The surface this nanobody covers is mostly beta strand, bordered by loops and part of a helix, with exposed hydrophobic side chains among charged ones. It belongs to the target, a UPF0033 domain-containing protein from Mesotoga.

Target sequence: MKPDQLLDMRGESCPIPDIQARKTLENISPGEVLLVIVDYPLSGERIPVSIHKEGHEIIKKIADKYGDIKIYIRRRQNA

Starting binder sequence: QVQLVESGGGLVQTGGSLRLSCAASGRTFSIYLMGWFRQAPGKEREFVSSILLDYDIPFYANSVKGRFTISRDNAKNTVYLQMNSLKAEDTAVYYCAAAGPKITLPSRPSQYDYWGQGTQVTVSS

Structure prediction before any mutation:
Amino acid sequence: MKPDQLLDMRGESCPIPDIQARKTLENISPGEVLLVIVDYPLSGERIPVSIHKEGHEIIKKIADKYGDIKIYIRRRQNA
Amino acid sequence: QVQLVESGGGLVQTGGSLRLSCAASGRTFSIYLMGWFRQAPGKEREFVSSILLDYDIPFYANSVKGRFTISRDNAKNTVYLQMNSLKAEDTAVYYCAAAGPKITLPSRPSQYDYWGQGTQVTVSS
């Protein structure tokens, strides 16, 4: 999967990555794929929930052995 | 402190190719993102491409997809921009840029903490 946009929030803890993911998605074009990277486990759990509530698509979430969590999100279409 | 030095600019004919290089020096361990912007006379600085260094994930402006390729040299803190199928509208000063952690949209110039002096690319018909 090749993302169109990036939000790298490694080093941040809740709620900052969640807030920034939601803000960033509103600043990219509908249908674009945002890659979100976090290294705080609770952020990896909260972001998919928040994003789903706002109508965006979680394409996949990948955790690696170094603690980084990559979340691929497709920006929703406008109403 | 990070210093960026671009090279490889020049004059090339439409349809030609050119390869830009950007060497980073100084406290390069703090850099997460490196990339390229360009500025034509009378226009705002425009995103071209960037690469997330540790994962080798590239990002491109729509205007250059399929023609430009960003890459890096793992051993030398250097990124490259291979520019193929060049057009007159690619004429600009190309700036290397670098950012530390906490990246919000690599297409935004305000994301980048360090900038090179620029290298001229001129595409003649």

All structures and binding outcomes here are computed, not measured. Numbering is sequential along each chain and follows no antibody scheme. Residues belong to the binder unless marked as the target's.

At the start, the CDR2 loop lays Leu52, Ile57 and Phe59 over the target's Pro3 to Leu6. From CDR3, Ile103 and Pro106 also meet target Leu6, while Leu105 rests against target Gln5 and Thr24. Asp54, Lys65 and Lys102 form salt bridges with target Arg10, Asp4 and Glu12, respectively. Each mutant is made from, and compared with, the best design so far, called the current lead.

## Mutant 1

Do valine in place of Pro106 and glutamine in place of Asp113 improve binding?

Result: Yes, predicted binding goes up, and both mutations carry forward. Valine packs against target Leu6 as proline did, and position 113 has no lasting contact before or after. A freer backbone or the lost negative charge may help, but the contacts do not explain the gain.

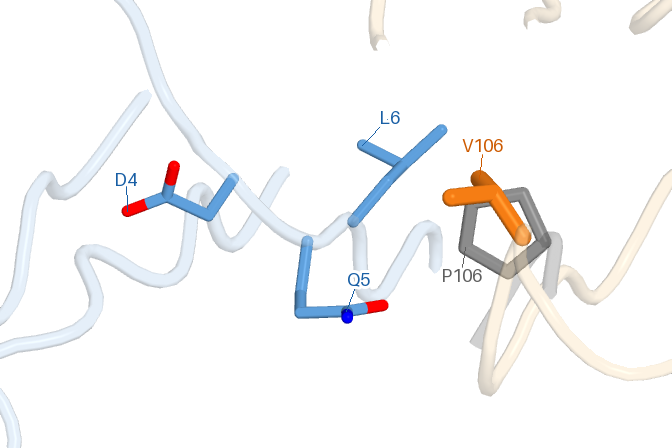
Valine (new, orange) in place of Pro106 (old, gray), with target Asp4, Gln5 and Leu6 in blue. Here and below, any dashes link polar atoms that lie close in one sampled model; only those that persist from model to model count as bonds in the text.

## Mutant 2

Would passing over proline in place of Ile57 and arginine in place of Ile103 mean missing a better binder?

Result: No, predicted binding declines sharply. Ile57 covers target Pro3 and Leu35, while Ile103 meets target Leu6 and Asp8 and bonds to the latter's backbone. The mutant cannot be placed reliably. Proline may distort CDR2, or arginine may suit the hydrophobic contact poorly.

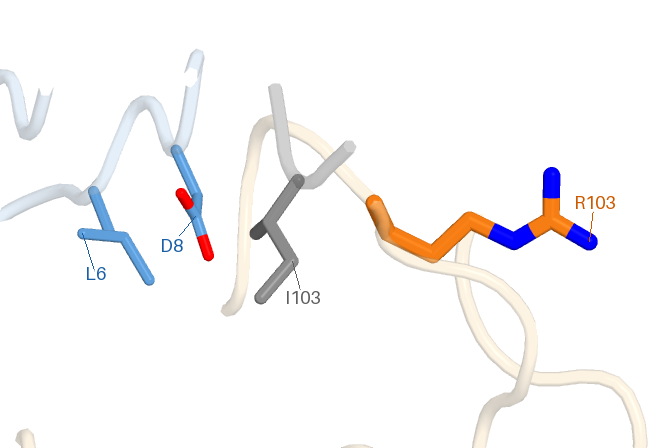
Arginine in place of Ile103, with target Leu6 and Asp8.

## Mutant 3

With leucine in place of Tyr32 and alanine in place of Leu52, is the binder worse than the current lead?

Result: Yes, it is predicted to bind far worse. Position 32 stays marginal, while alanine only grazes target Leu6, probably too short to replace leucine's packing. Tyr55 gains contacts with target Arg10 and Ile37 but loses its hydrogen bond to target Asp64.

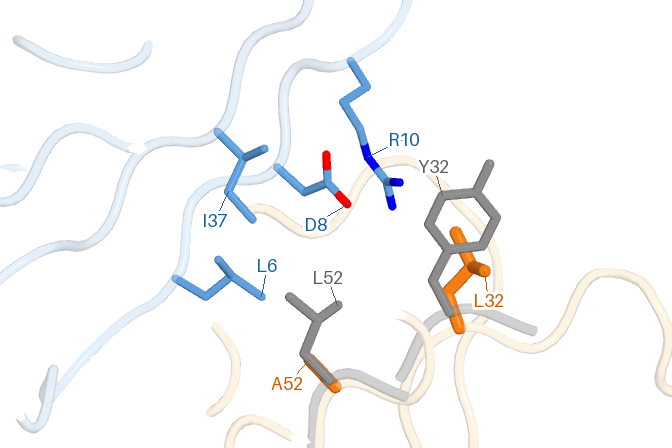
Leucine in place of Tyr32 and alanine in place of Leu52, with target Leu6, Asp8 and Arg10.

## Mutant 4

Do arginine in place of Tyr32 and methionine in place of Leu52 make the binder less sticky?

Result: Yes, it is modelled as less sticky. Where tyrosine hardly touched, arginine forms a salt bridge with target Asp8, though close to the like charge of target Arg10. Methionine keeps target Leu6 and adds Ile37, and CDR3 gains hydrogen bonds to target Gln5. These added contacts leave the decline unexplained.

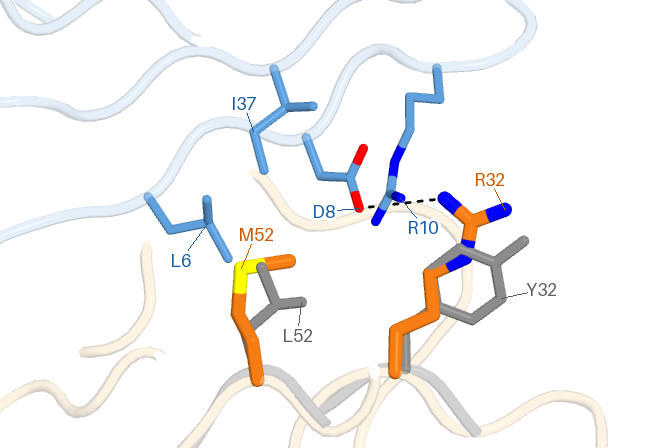
Arginine in place of Tyr32 and methionine in place of Leu52, with target Leu6, Asp8, Arg10 and Ile37.

## Mutant 5

What do lysine in place of Phe59 and arginine in place of Lys102 do to the strength of the complex?

Result: They are predicted to weaken it greatly. In the current lead, Phe59 spans target Pro3 to Leu6 and Lys102 pairs with target Glu12. No trustworthy arrangement emerges for the mutant. Since arginine preserves the charge, losing the broad ring is a plausible cause, though neither mutation is tested alone.

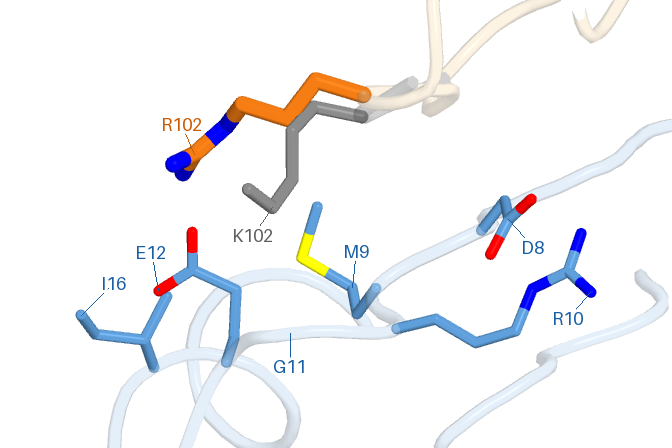
Arginine in place of Lys102, laid onto the earlier design's pose, with target Arg10, Gly11 and Glu12.

## Mutant 6

Do phenylalanine in place of Leu52 and glutamate in place of Pro58 improve binding?

Result: No, computed binding is worse. Phenylalanine adds target Ile37 to the Leu6 contact, and glutamate turns a marginal position into a salt bridge with target Lys2. However, Lys102, Ile103 and Val106 all lose packing, perhaps because the larger ring displaces CDR3.

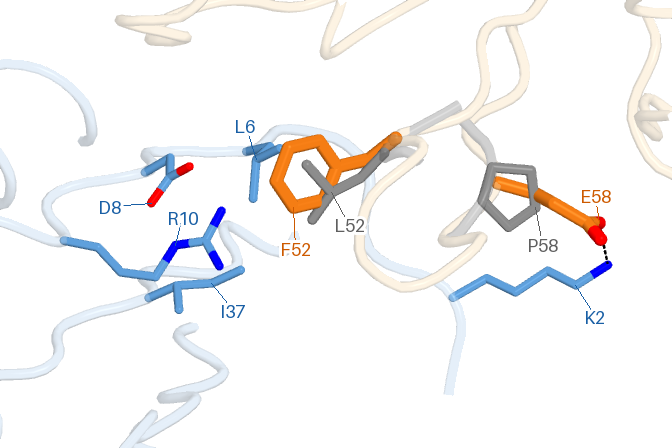
Phenylalanine in place of Leu52 and glutamate in place of Pro58, with target Lys2, Leu6 and Ile37.

## Mutant 7

Would skipping arginine in place of Leu52 and tryptophan in place of Phe59 mean missing a better binder?

Result: No, predicted binding falls steeply. Both original side chains lie against target Leu6, and the mutant's position is too uncertain to assign new contacts. Added charge and bulk may be hard to fit around that hydrophobic residue.

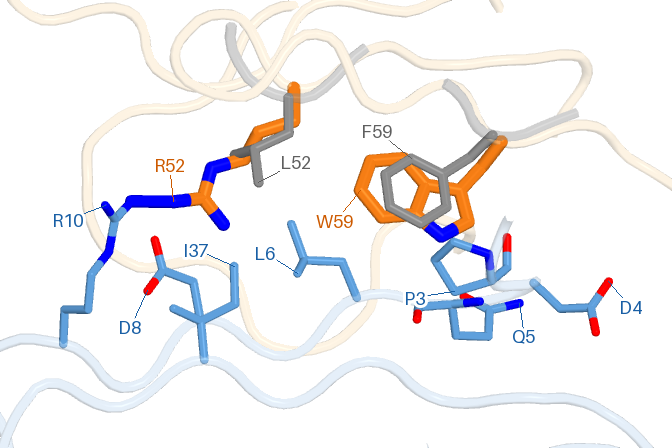
Arginine in place of Leu52 and tryptophan in place of Phe59, with target Pro3 to Leu6 and Arg10.

## Mutant 8

Is the binder worse with arginine in place of Ile103 and valine in place of Ser107?

Result: Yes, it is expected to bind worse. Arginine merely brushes target Asp8, giving up isoleucine's packing and backbone hydrogen bond. Position 107 stays at the fringe of target Gln5, and Tyr55 loses its packing against target Lys70. A looser hold on the strand is a likely explanation.

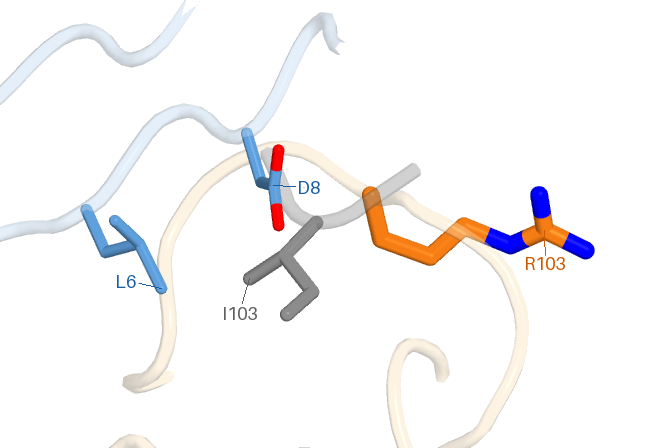
Arginine in place of Ile103, with target Leu6 and Asp8.

## Mutant 9

With arginine in place of Tyr32 and alanine in place of Thr104, does the binder become less sticky?

Result: No, it is predicted to be stickier and becomes the current lead. Arg32 again pairs with target Asp8 beside Arg10. Alanine gives up threonine's packing against target Leu7, but Leu105 gains a backbone hydrogen bond to target Leu6 and Val106 one to target Gln5. The smaller side chain may let CDR3 settle along the strand. Mutant 4 also carries Arg32, so the difference lies in adding Ala104, keeping Leu52, or both.

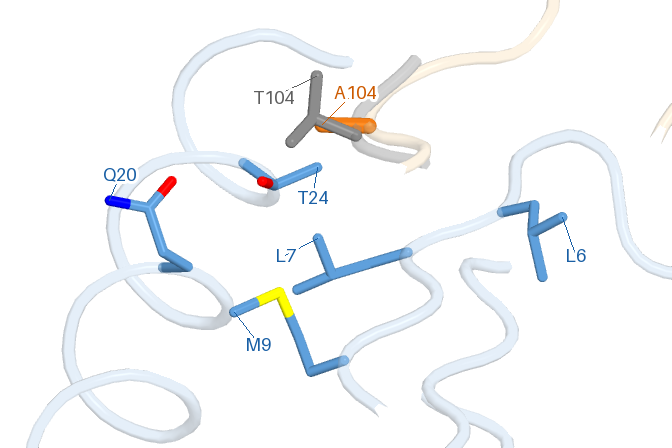
Alanine in place of Thr104, with target Leu6, Leu7 and Thr24.

## Mutant 10

How do phenylalanine in place of Lys102 and asparagine in place of Ser107 affect the strength of the complex?

Result: They strengthen the modelled complex, and both join the current lead. Lysine's salt bridge with target Glu12 gives way to a ring lying against target Gly11 and Glu12. Glycine leaves its backbone exposed, which may suit a flat aromatic. Asparagine keeps the hydrogen bond that serine by now makes to target Gln5, and either mutation could contribute.

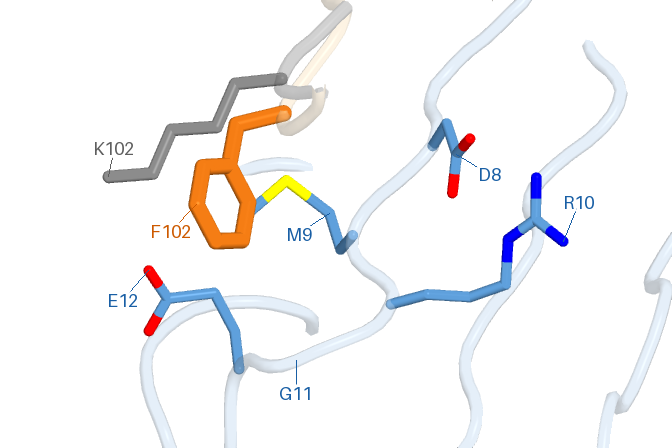
Phenylalanine in place of Lys102, with target Asp8 to Glu12.

## Mutant 11

Do isoleucine in place of Tyr55 and isoleucine in place of Val106 improve binding?

Result: No, predicted binding is far worse. Lacking tyrosine's hydroxyl, Ile55 loses the hydrogen bonds to target Asp64 and Asp68 and retains only target Lys70. Ile106 keeps valine's contacts and adds packing against target Gln5, so the visible losses point toward position 55.

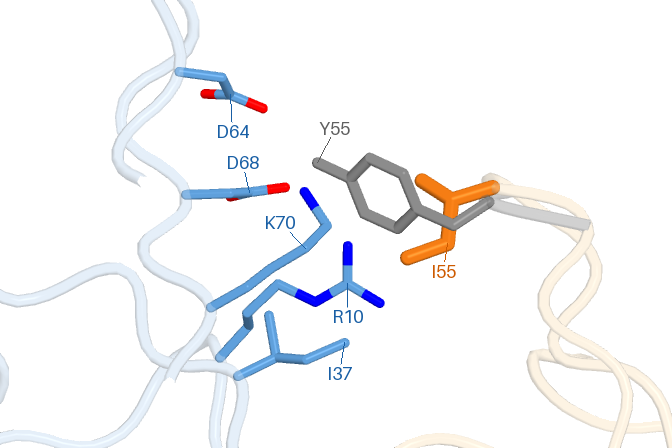
Isoleucine in place of Tyr55, with target Asp64, Asp68 and Lys70.

## Mutant 12

Would leaving out leucine in place of Phe102 and isoleucine in place of Leu105 mean missing a better binder?

Result: No, computed binding declines. Leu102 keeps target Glu12 and exchanges target Gly11 for Met9. Ile105 loses leucine's packing against target Gln5 and Thr24, along with the backbone bond to target Leu6. Both positions remain hydrophobic, which suggests that shape matters.

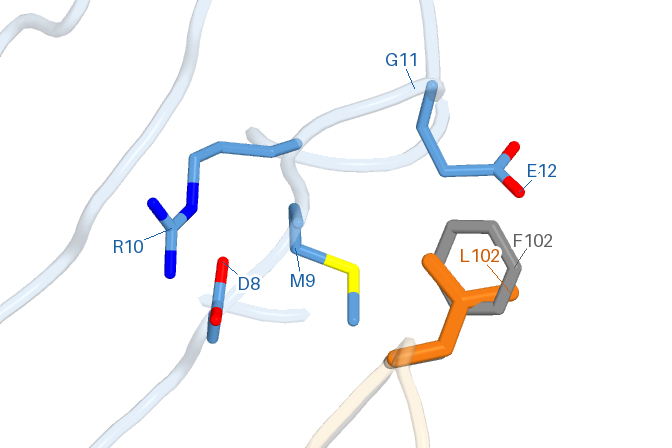
Leucine in place of Phe102, with target Met9, Gly11 and Glu12.

## Mutant 13

Do valine in place of Phe59 and lysine in place of Arg108 leave the binder worse than the current lead?

Result: Yes, it is predicted to bind worse. Valine only skims the target stretch from Pro3 to Leu6 that the ring covered, and Ile103 and Leu105 also lose contacts with target Leu6. Arg108 had just a glancing touch on target Asn27 to lose, so the missing ring seems the likelier cause.

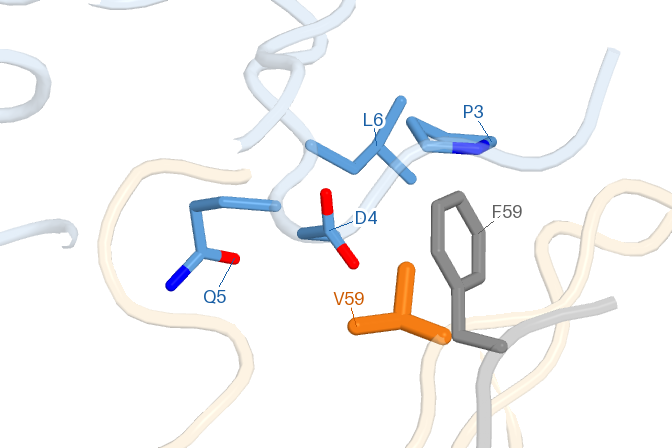
Valine in place of Phe59, with target Pro3 to Leu6.

## Mutant 14

Is the binder less sticky with valine in place of Arg32 and histidine in place of Phe59?

Result: Yes, it is modelled as much less sticky. Valine cannot keep the salt bridge to target Asp8. Histidine, smaller and more polar than phenylalanine, holds target Pro3 and Leu6 but no longer covers Asp4 and Gln5 between them. Both losses may matter.

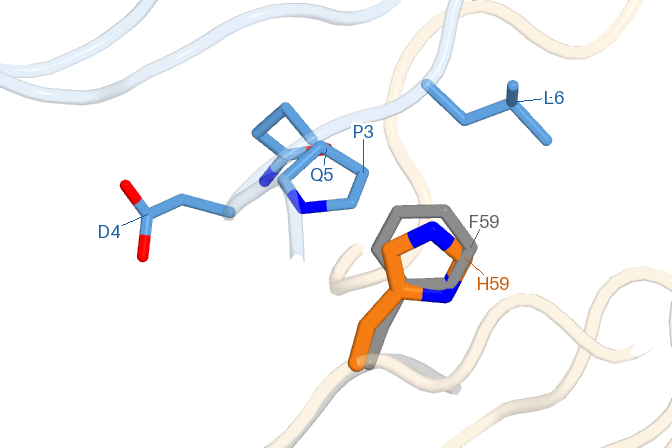
Histidine in place of Phe59, with target Pro3 to Leu6.

## Mutant 15

What do tryptophan in place of Tyr55 and arginine in place of Leu105 do to the complex?

Result: They greatly reduce its predicted strength. Tryptophan adds packing against target Arg10 and Ile37 but forfeits tyrosine's hydrogen bonds. Arg105 loses leucine's hold on strand and helix, and Val106 and Asn107 no longer bond to target Gln5. The extra aromatic surface apparently cannot compensate.

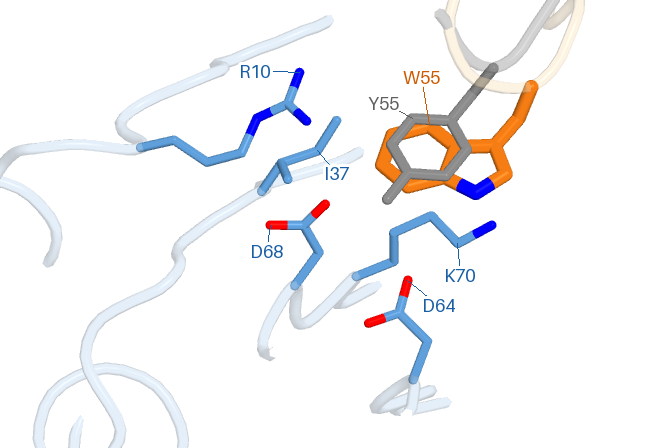
Tryptophan in place of Tyr55, with target Arg10, Ile37, Asp64 and Asp68.

## Mutant 16

Does binding improve with methionine in place of Phe59 and glutamine in place of Leu105?

Result: No, it is predicted to be much worse. Of the ring's partners, methionine retains only target Pro3 and Leu6. Glutamine scarcely reaches target Gln5 and loses leucine's packing and backbone bond. Flexible chains may be poor substitutes for these closely fitted shapes.

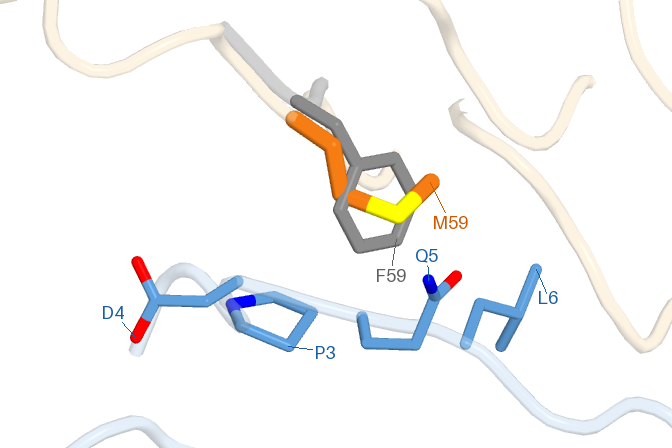
Methionine in place of Phe59, with target Pro3 to Leu6.

## Mutant 17

Would passing over lysine in place of Leu52 and phenylalanine in place of Asp54 mean missing a better binder?

Result: No, expected binding drops sharply, and the mutant finds no dependable placement. Lysine brings charge where leucine met target Leu6, and phenylalanine removes the acid that paired with target Arg10. Either mismatch could be responsible.

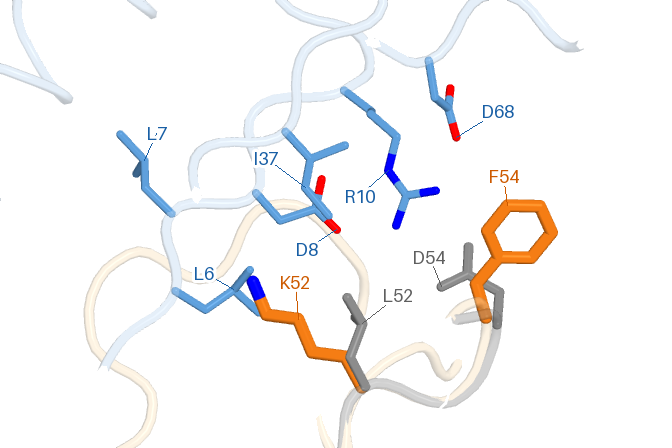
Lysine in place of Leu52 and phenylalanine in place of Asp54, laid onto the earlier design's pose, with target Leu6, Arg10 and Asp68.

## Mutant 18

Is the binder worse with histidine in place of Phe59 and glutamate in place of Ile103?

Result: Yes, predicted binding is far worse. Hydrophobic partners of target Leu6 turn polar, and glutamate might also be repelled by target Asp8. The modelled complex is too uncertain to show what replaces the old contacts.

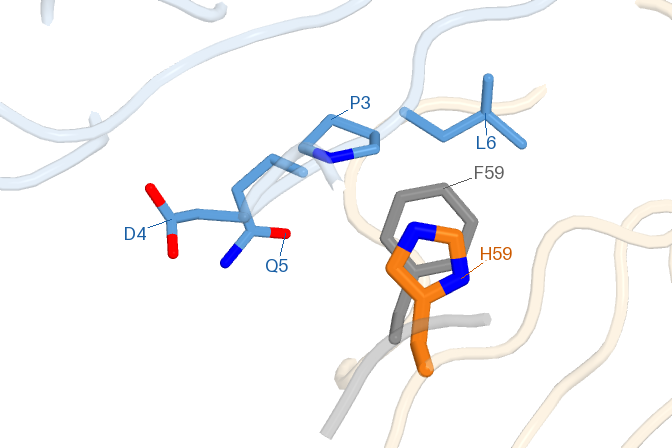
Histidine in place of Phe59, with target Pro3 to Leu6.

## Mutant 19

Do valine in place of Phe59 and leucine in place of Ile103 make the binder less sticky?

Result: Yes, it is computed to be far less sticky. Valine retains only target Leu6, and leucine makes just faint contact with target Asp8 and Met9. The backbone hydrogen bonds from positions 103, 105 and 106 disappear, suggesting that these side chains help hold CDR3 along the strand.

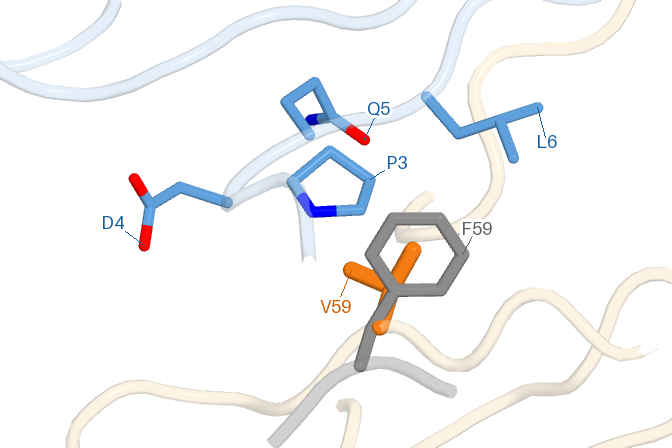
Valine in place of Phe59, with target Pro3 to Leu6.

## What this target wants

The best design overall is mutant 10, with a confidently modelled interface and far better predicted binding than the start. It carries Arg32, Phe102, Ala104, Val106, Asn107 and Gln113.

Final binder sequence: QVQLVESGGGLVQTGGSLRLSCAASGRTFSIRLMGWFRQAPGKEREFVSSILLDYDIPFYANSVKGRFTISRDNAKNTVYLQMNSLKAEDTAVYYCAAAGPFIALVNRPSQYQYWGQGTQVTVSS

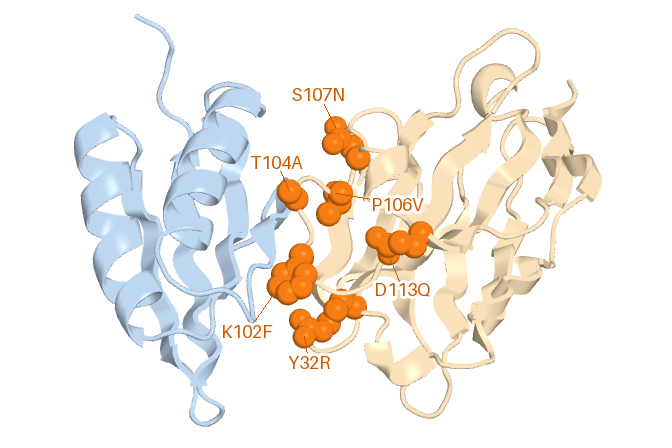
The final complex, with the target pale blue, the binder pale orange and side chains that differ from the start as orange spheres.

The predictions favor a fitted hydrophobic cluster around target Leu6: leucine at 52, a phenyl ring at 59, isoleucine at 103 and valine at 106. They also favor CDR3 lying close enough for backbone hydrogen bonds with target Gln5, Leu6 and Asp8, with a small residue at 104 and Leu105 reaching the helix at target Thr24.

Around that core, the favored design pairs Arg32 with target Asp8, Asp54 with target Arg10 and Lys65 with target Asp4. Tyr55 hydrogen bonds to target Asp64 and Asp68, Asn107 to target Gln5, and Phe102 covers target Gly11 and Glu12.

Because the mutations come in pairs, each single preference is an inference. The predictions disfavor charge at 52, 59, 103 or 105, resizing Leu52, and replacing Tyr55 or Phe59. Even exchanges between leucine and isoleucine at 103 and 105 accompany weaker predicted binding, and new contacts at the rim do not appear to make up for a loosened core.